Biochemist: The target is a bacterial NAD(P)H-binding protein: MTIAVTAVTGQLGGAIAEALIAMNTGETIIGLARSPAKAKELGIDVRPGDYDDAGQLRASLAGVDTLLLVSGMAAPEDRIGQHRNVINAAKAAGVKKIVYTSVQGAEQGTAFSPIIQSNRQTEADVRDSGLDWVIGRNGIYIEPDVEYIDSYRKARRDRQLRRRWTLRLYHPS

The starting binder is a nanobody: EVQLVESGGGVVQPGGSLRLSCVASRIDFGSHATAWYRQTPGNQRDWLATISRYRYIFYADSVKGRFTVSRDNAKNTVYLQMNSLRPEDTALYYCRDQKKGYWGQGTLVTVSS

Computed backbone of the complex, before any changes:
Amino acid sequence: MTIAVTAVTGQLGGAIAEALIAMNTGETIIGLARSPAKAKELGIDVRPGDYDDAGQLRASLAGVDTLLLVSGMAAPEDRIGQHRNVINAAKAAGVKKIVYTSVQGAEQGTAFSPIIQSNRQTEADVRDSGLDWVIGRNGIYIEPDVEYIDSYRKARRDRQLRRRWTLRLYHPS
Amino acid sequence: EVQLVESGGGVVQPGGSLRLSCVASRIDFGSHATAWYRQTPGNQRDWLATISRYRYIFYADSVKGRFTVSRDNAKNTVYLQMNSLRPEDTALYYCRDQKKGYWGQGTLVTVSS
Repeated sequence: MTIAVTAVTGQLGGAIAEALIAMNTGETIIGLARSPAKAKELGIDVRPGDYDDAGQLRASLAGVDTLLLVSGMAAPEDRIGQHRNVINAAKAAGVKKIVYTSVQGAEQGTAFSPIIQSNRQTEADVRDSGLDWVIGRNGIYIEPDVEYIDSYRKARRDRQLRRRWTLRLYHPS
Repeated sequence: EVQLVESGGGVVQPGGSLRLSCVASRIDFGSHATAWYRQTPGNQRDWLATISRYRYIFYADSVKGRFTVSRDNAKNTVYLQMNSLRPEDTALYYCRDQKKGYWGQGTLVTVSS
């Protein structure tokens, strides 16, 4: 079984990839990055993964069973299209399962609402993809809890594969 | 020439606590992920937790809620705080640098019932 992690040059994507590698579960871990050379230190196969290049994405997802889609860093209004490119490429490449790192928060009435709204659209696009899915909603916290990524990897299919999870950021005292 | 040295192991009763340290030379923990593992005789090393260079932390289900990883960049040290220890936590504990794959020599934890 092959697991791909997107955006592995970013903080969250890199951290997820490193944790999966450390788990050493016998599964093949690959990364996607806009500039794969910048992620060479991960010591895994890192393939081109520019969210704006659908053909590149499809080629890079060949042989992938599970995709961990890490939310992009683009402006909220541009993220939806970028994520759709990745979702559609995953479908075309024969990916079976998508895990999406979404965000907790109010869809209206806060300064974060535009980001939350864009993530909710990507959640809908993932649900509508026809693939198995898990959706993790990461929080922005003073003391964030780390949702156990291994649990997402092991999660069995259910009628509603939606999951909530909180990313813990450790802050030194 | 890179060295990782674990310390803080010992003998404790069930329910006790220990804090392990991993000190590095010639490698900067703030620049790479560090992971904790443990090993019982005749078994593979089991992954316990990983702290990324940006301090994202991931735990194995077996230790989540009982063990906590932290890092002090000024001392180039990664810690494993172990609470609510059980006899099955008896093992040799290792830290590992995830970039170059260096291992420490291990520190023994014995939880005697």

How does it sit?

Structural biologist: The structures and binding effects here are all computed, not measured. Numbering runs sequentially along each chain, without an antibody scheme.

The nanobody lies along a target helix. Its CDR2 residues Thr50, Ser52, Tyr54, Tyr56 and Phe58 cover the stretch from target Gln11 to Ala19. Framework Tyr37 and Trp47 join CDR3 Gln98 around target Ala22, while binder Arg53 and Lys99 form salt bridges with target Glu41. Each variant is compared with the template, the best design so far.

Biochemist: What does Tyr56 to Ile do in CDR2?

Structural biologist: The predicted effect is strongly negative. Tyr56 rests against target Gln11, Leu12, Ala15 and Leu167, whereas the variant has no reliable placement. A shorter, branched side chain probably cannot cover the same surface as the ring.

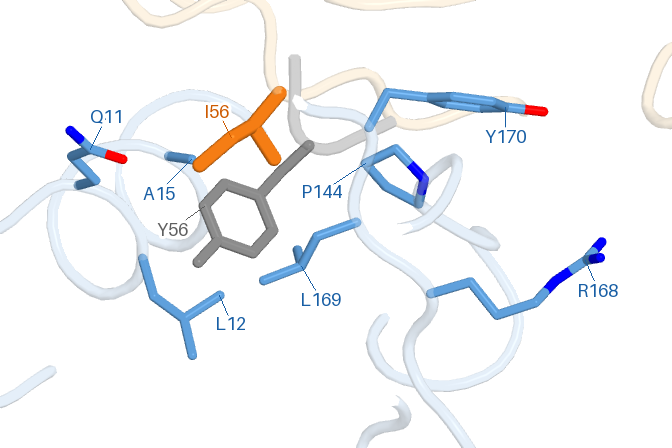
Tyr56 to Ile near target Gln11, Leu12 and Ala15, with the old side chain gray, the new one orange and target residues blue. In every panel, a dashed line is a polar contact in that particular model; the description keeps to bonds found in a majority of the models.

Biochemist: And Ala33 to His, in CDR1?

Structural biologist: The calculation heavily disfavors it. The alanine's methyl group touches target Glu18, and with histidine no dependable pose emerges. The ring may be too bulky there.

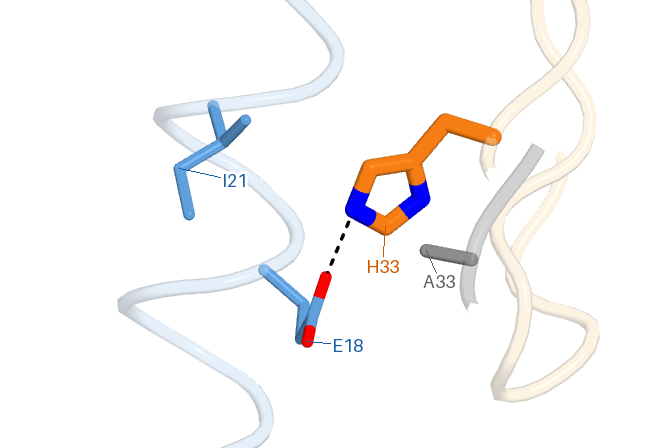
Ala33 to His beside target Glu18 and Ile21.

Biochemist: What about Arg53 to His with Tyr59 to Phe?

Structural biologist: This CDR2 pair is disfavored, and its docking is uncertain. Arg53 pairs with target Glu41, while Tyr59 has no consistent partner. Losing the salt bridge could matter, but neither replacement is tested alone.

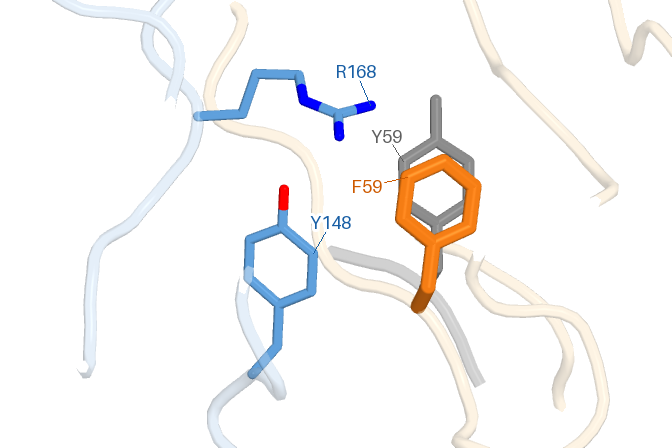
Tyr59 to Phe, with target Tyr148 and Arg168.

Biochemist: Tyr54 to Ser together with Phe58 to Glu?

Structural biologist: The predicted effect is large and negative. In the template, Tyr54 meets target Gln11, and Phe58 lies among target Ala15, Ile16, Ala19, Val146 and Ile149. The variant finds no convincing position. Burying a carboxylate in that nonpolar patch is probably costly, though the serine may contribute.

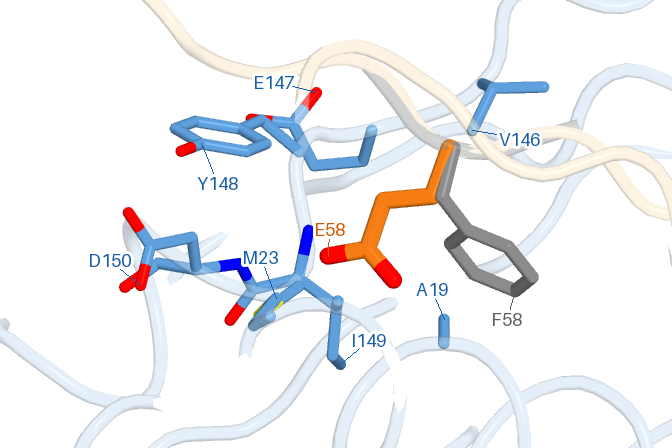
Phe58 to Glu, overlaid on the earlier pose near target Ala19, Val146 and Ile149.

Biochemist: How does Tyr56 to Ile fare alongside Phe58 to Tyr?

Structural biologist: It is strongly disfavored, with no trustworthy pose. Both original rings contact target Ala15. Since Ile56 is already very damaging alone, this says little about adding a hydroxyl at position 58.

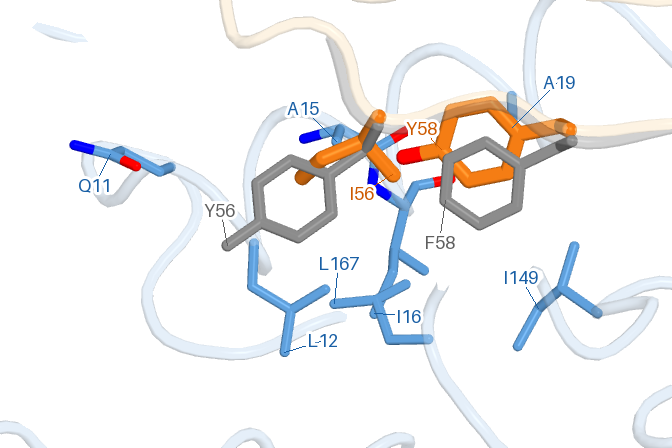
Phe58 to Tyr and Tyr56 to Ile, overlaid on the earlier pose by target Leu12, Ala15 and Ile16.

Biochemist: What of Gly30 to Lys in CDR1 with Arg55 to Asp in CDR2?

Structural biologist: The predicted effect is positive, and both enter the template. Arg55's contact with target Tyr170 disappears, and position 30 has no steady partner before or after. The pose shifts, taking binder Tyr56 off target Leu167. With Asp55 also unengaged, the contacts don't explain the gain.

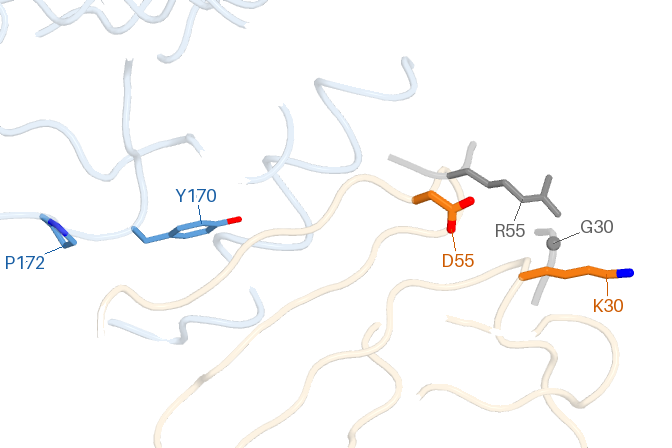
Arg55 to Asp and Gly30 to Lys, with target Tyr170 and Pro172.

Biochemist: And Tyr54 to Gly on that template?

Structural biologist: The calculation strongly disfavors it. The ring against target Gln11 is gone, and the nanobody cannot be placed reliably. Lost packing or a looser CDR2 could be responsible.

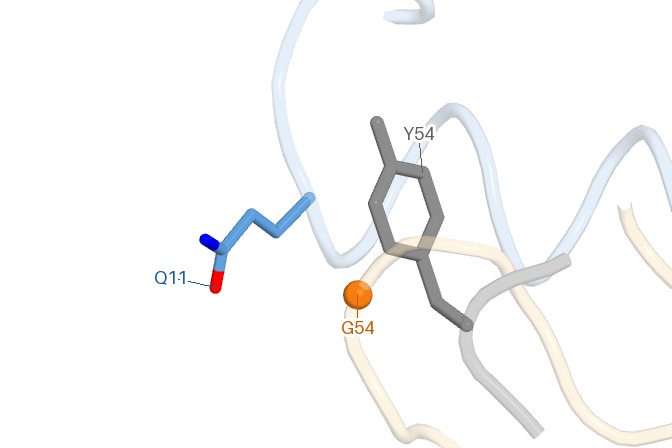
Tyr54 to Gly beside target Gln11.

Biochemist: What about Tyr54 to Asn?

Structural biologist: Again the predicted effect is strongly negative, with no settled pose. A small polar amide apparently cannot stand in for the ring at target Gln11, at least in this template.

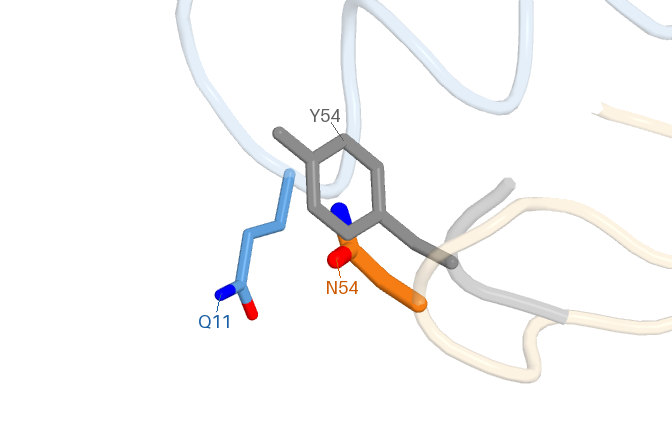
Tyr54 to Asn beside target Gln11.

Biochemist: Asp55 to Tyr?

Structural biologist: That is disfavored, so the template keeps its aspartate. Exchanging the charge for a ring shifts the pose, but neither residue holds a consistent target contact, leaving the cause unclear.

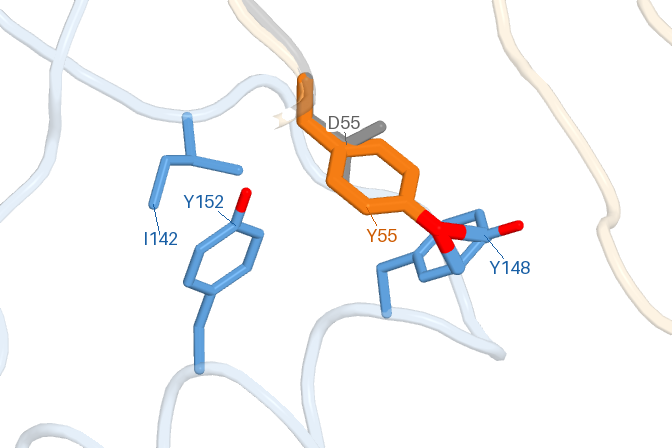
Asp55 to Tyr, with the old binder overlaid on the new pose and target Ile142, Tyr148 and Tyr152 drawn.

Biochemist: How about Ile57 to Pro?

Structural biologist: Its predicted effect is sharply negative, and the pose becomes uncertain. Ile57 has no steady target contact, but it sits between binder Tyr56 and Phe58. Proline restricts the backbone and removes an amide hydrogen, which may misalign both rings.

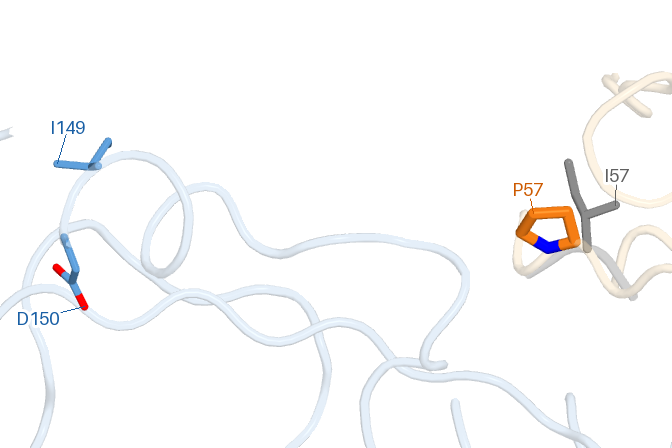
Ile57 to Pro, with target Ile149 and Asp150.

Biochemist: What does Lys100 to His do in CDR3?

Structural biologist: It is favored by the calculation and carried forward. Neither side chain steadily engages the target, but the pose shifts. Binder Tyr56 gains contact with target Glu143, and binder Lys64 with target Glu147, so the benefit may be indirect. The shift also brings binder Asp55 near target Glu143, a like charge.

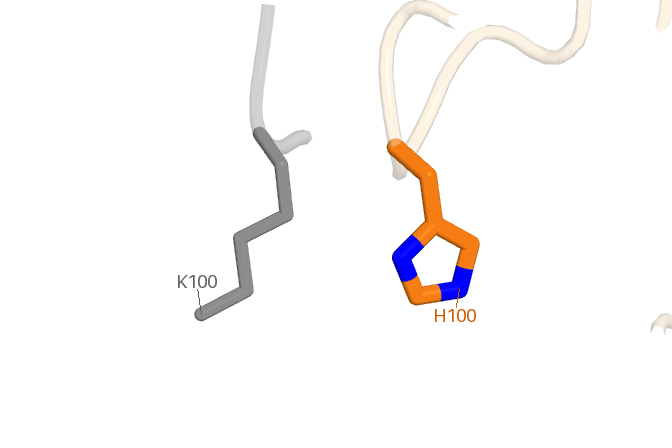
Lys100 to His, with no target residue close enough to draw.

Biochemist: And Asp55 to Tyr combined with Gln98 to Leu?

Structural biologist: Together they have a positive predicted effect, and both join the template. The nanobody adopts a different pose, in which Tyr55 touches target Gln160 and the like-charge pairing is gone. Leu98 keeps the glutamine's contact with target Ala22, plausibly a better match for that methyl group. Tyr55 alone is disfavored in the earlier template, so context seems to matter, and neither replacement can take sole credit.

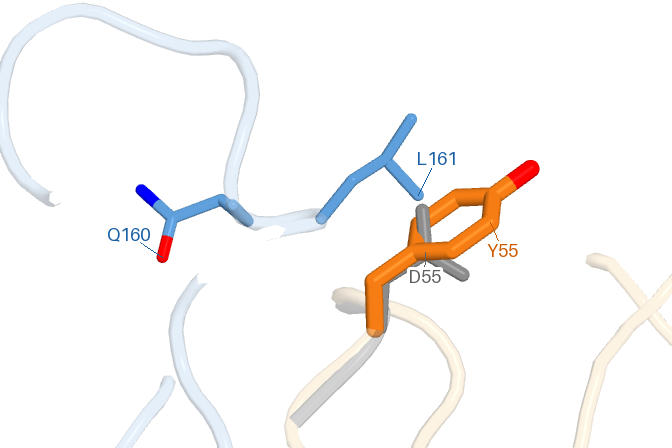
Asp55 to Tyr near target Gln160 and Leu161, with the old binder overlaid on the new pose.

Biochemist: What happens with His32 to Ser in CDR1?

Structural biologist: The calculation favors it, making this the template. Neither residue has a regular target partner. As the pose shifts, binder Ala33, Tyr56 and Phe58 lose contact with target Glu18, Arg163 and Trp165, respectively. Those losses offer no explanation for the improvement.

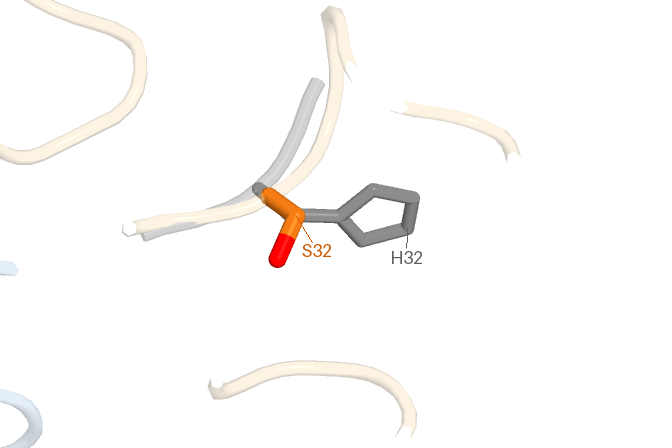
His32 to Ser, with the old binder overlaid on the new pose and no target residue near enough to draw.

Biochemist: Thr50 to Leu with Tyr54 to Ser?

Structural biologist: The predicted effect is about neutral, so the template stays. Position 50 moves from target Ala19 to Glu18, and Ser54 still touches target Gln11. In the shifted pose, binder Ala33 and Leu98 also reach target Glu18, and binder Lys99 gains a salt bridge to target Glu41. These additions may offset the missing ring, or this template may depend on it less.

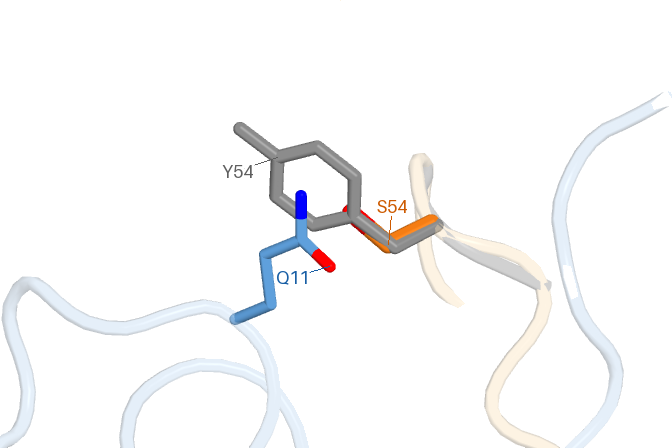
Tyr54 to Ser beside target Gln11, with the old binder overlaid on the new pose.

Biochemist: What about Ala35 to Trp in CDR1 with Tyr54 to Leu?

Structural biologist: That variant is heavily disfavored and has no reliable docking. Ala35 only grazes target Ala22, yet there may be too little room for tryptophan. Changing the ring at target Gln11 could also contribute.

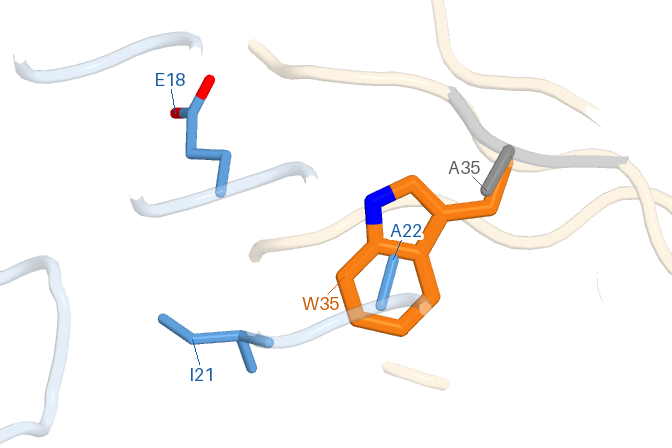
Ala35 to Trp, overlaid on the earlier pose near target Glu18, Ile21 and Ala22.

Biochemist: And Leu98 to Asp?

Structural biologist: The predicted effect is strongly negative. Leucine rests on target Ala22, while the aspartate variant has no clear placement. Glutamine also makes that contact, so polarity alone is unlikely to be the problem. Shorter reach, or a negative charge near target Glu18, seems more plausible.

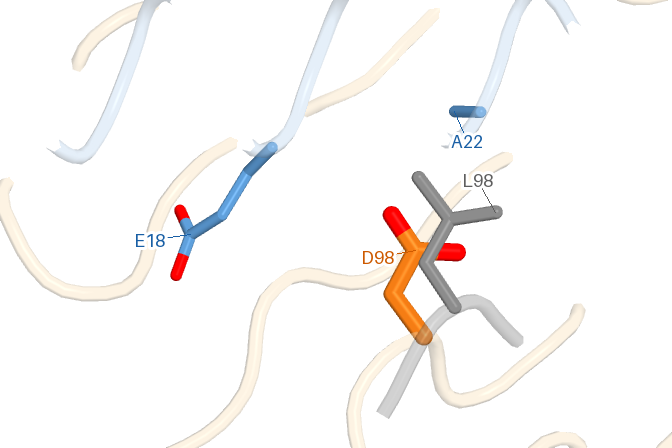
Leu98 to Asp near target Glu18 and Ala22.

Biochemist: Which design comes out best overall?

Structural biologist: The one carrying Gly30 to Lys, His32 to Ser, Arg55 to Tyr, Gln98 to Leu and Lys100 to His: EVQLVESGGGVVQPGGSLRLSCVASRIDFKSSATAWYRQTPGNQRDWLATISRYYYIFYADSVKGRFTVSRDNAKNTVYLQMNSLRPEDTALYYCRDLKHGYWGQGTLVTVSS

The calculation strongly favors it over the start, though confidence in its interface is moderate.

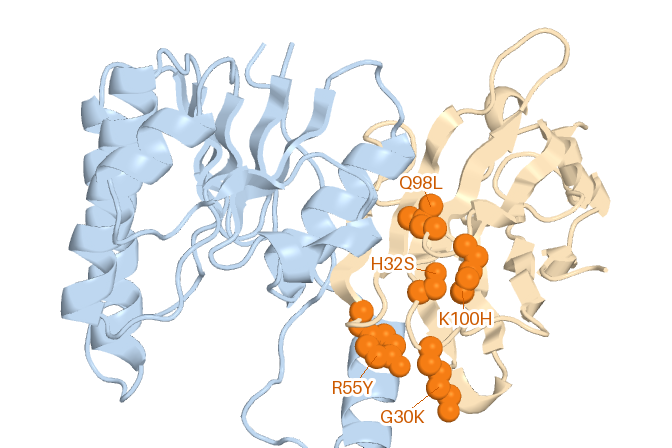
The final complex, with the target pale blue, the binder pale orange and side chains that differ from the start as orange spheres.

Biochemist: So what does this target want from a binder?

Structural biologist: The predictions favor aromatic and nonpolar cover for its alanine-rich helix face. Binder Tyr56 lies over target Gln11, Leu12 and Ala15, and binder Phe58 over target Ala15, Ile16, Ala19 and Leu167, with the binder's small Thr50 and Ser52 alongside. At target Ala22, the binder packs with Trp47 and Leu98 and hydrogen-bonds to the backbone through Tyr37. Tyrosine is the safest choice at binder position 54, although serine is tolerated in one combination.

The calculations argue against losing the ring at binder position 56, adding bulk at 33, or placing proline at 57 or aspartate at 98. Paired replacements also cast doubt on glutamate at 58 and tryptophan at 35. The favored variants keep the aromatic core and mostly change residues around its edge.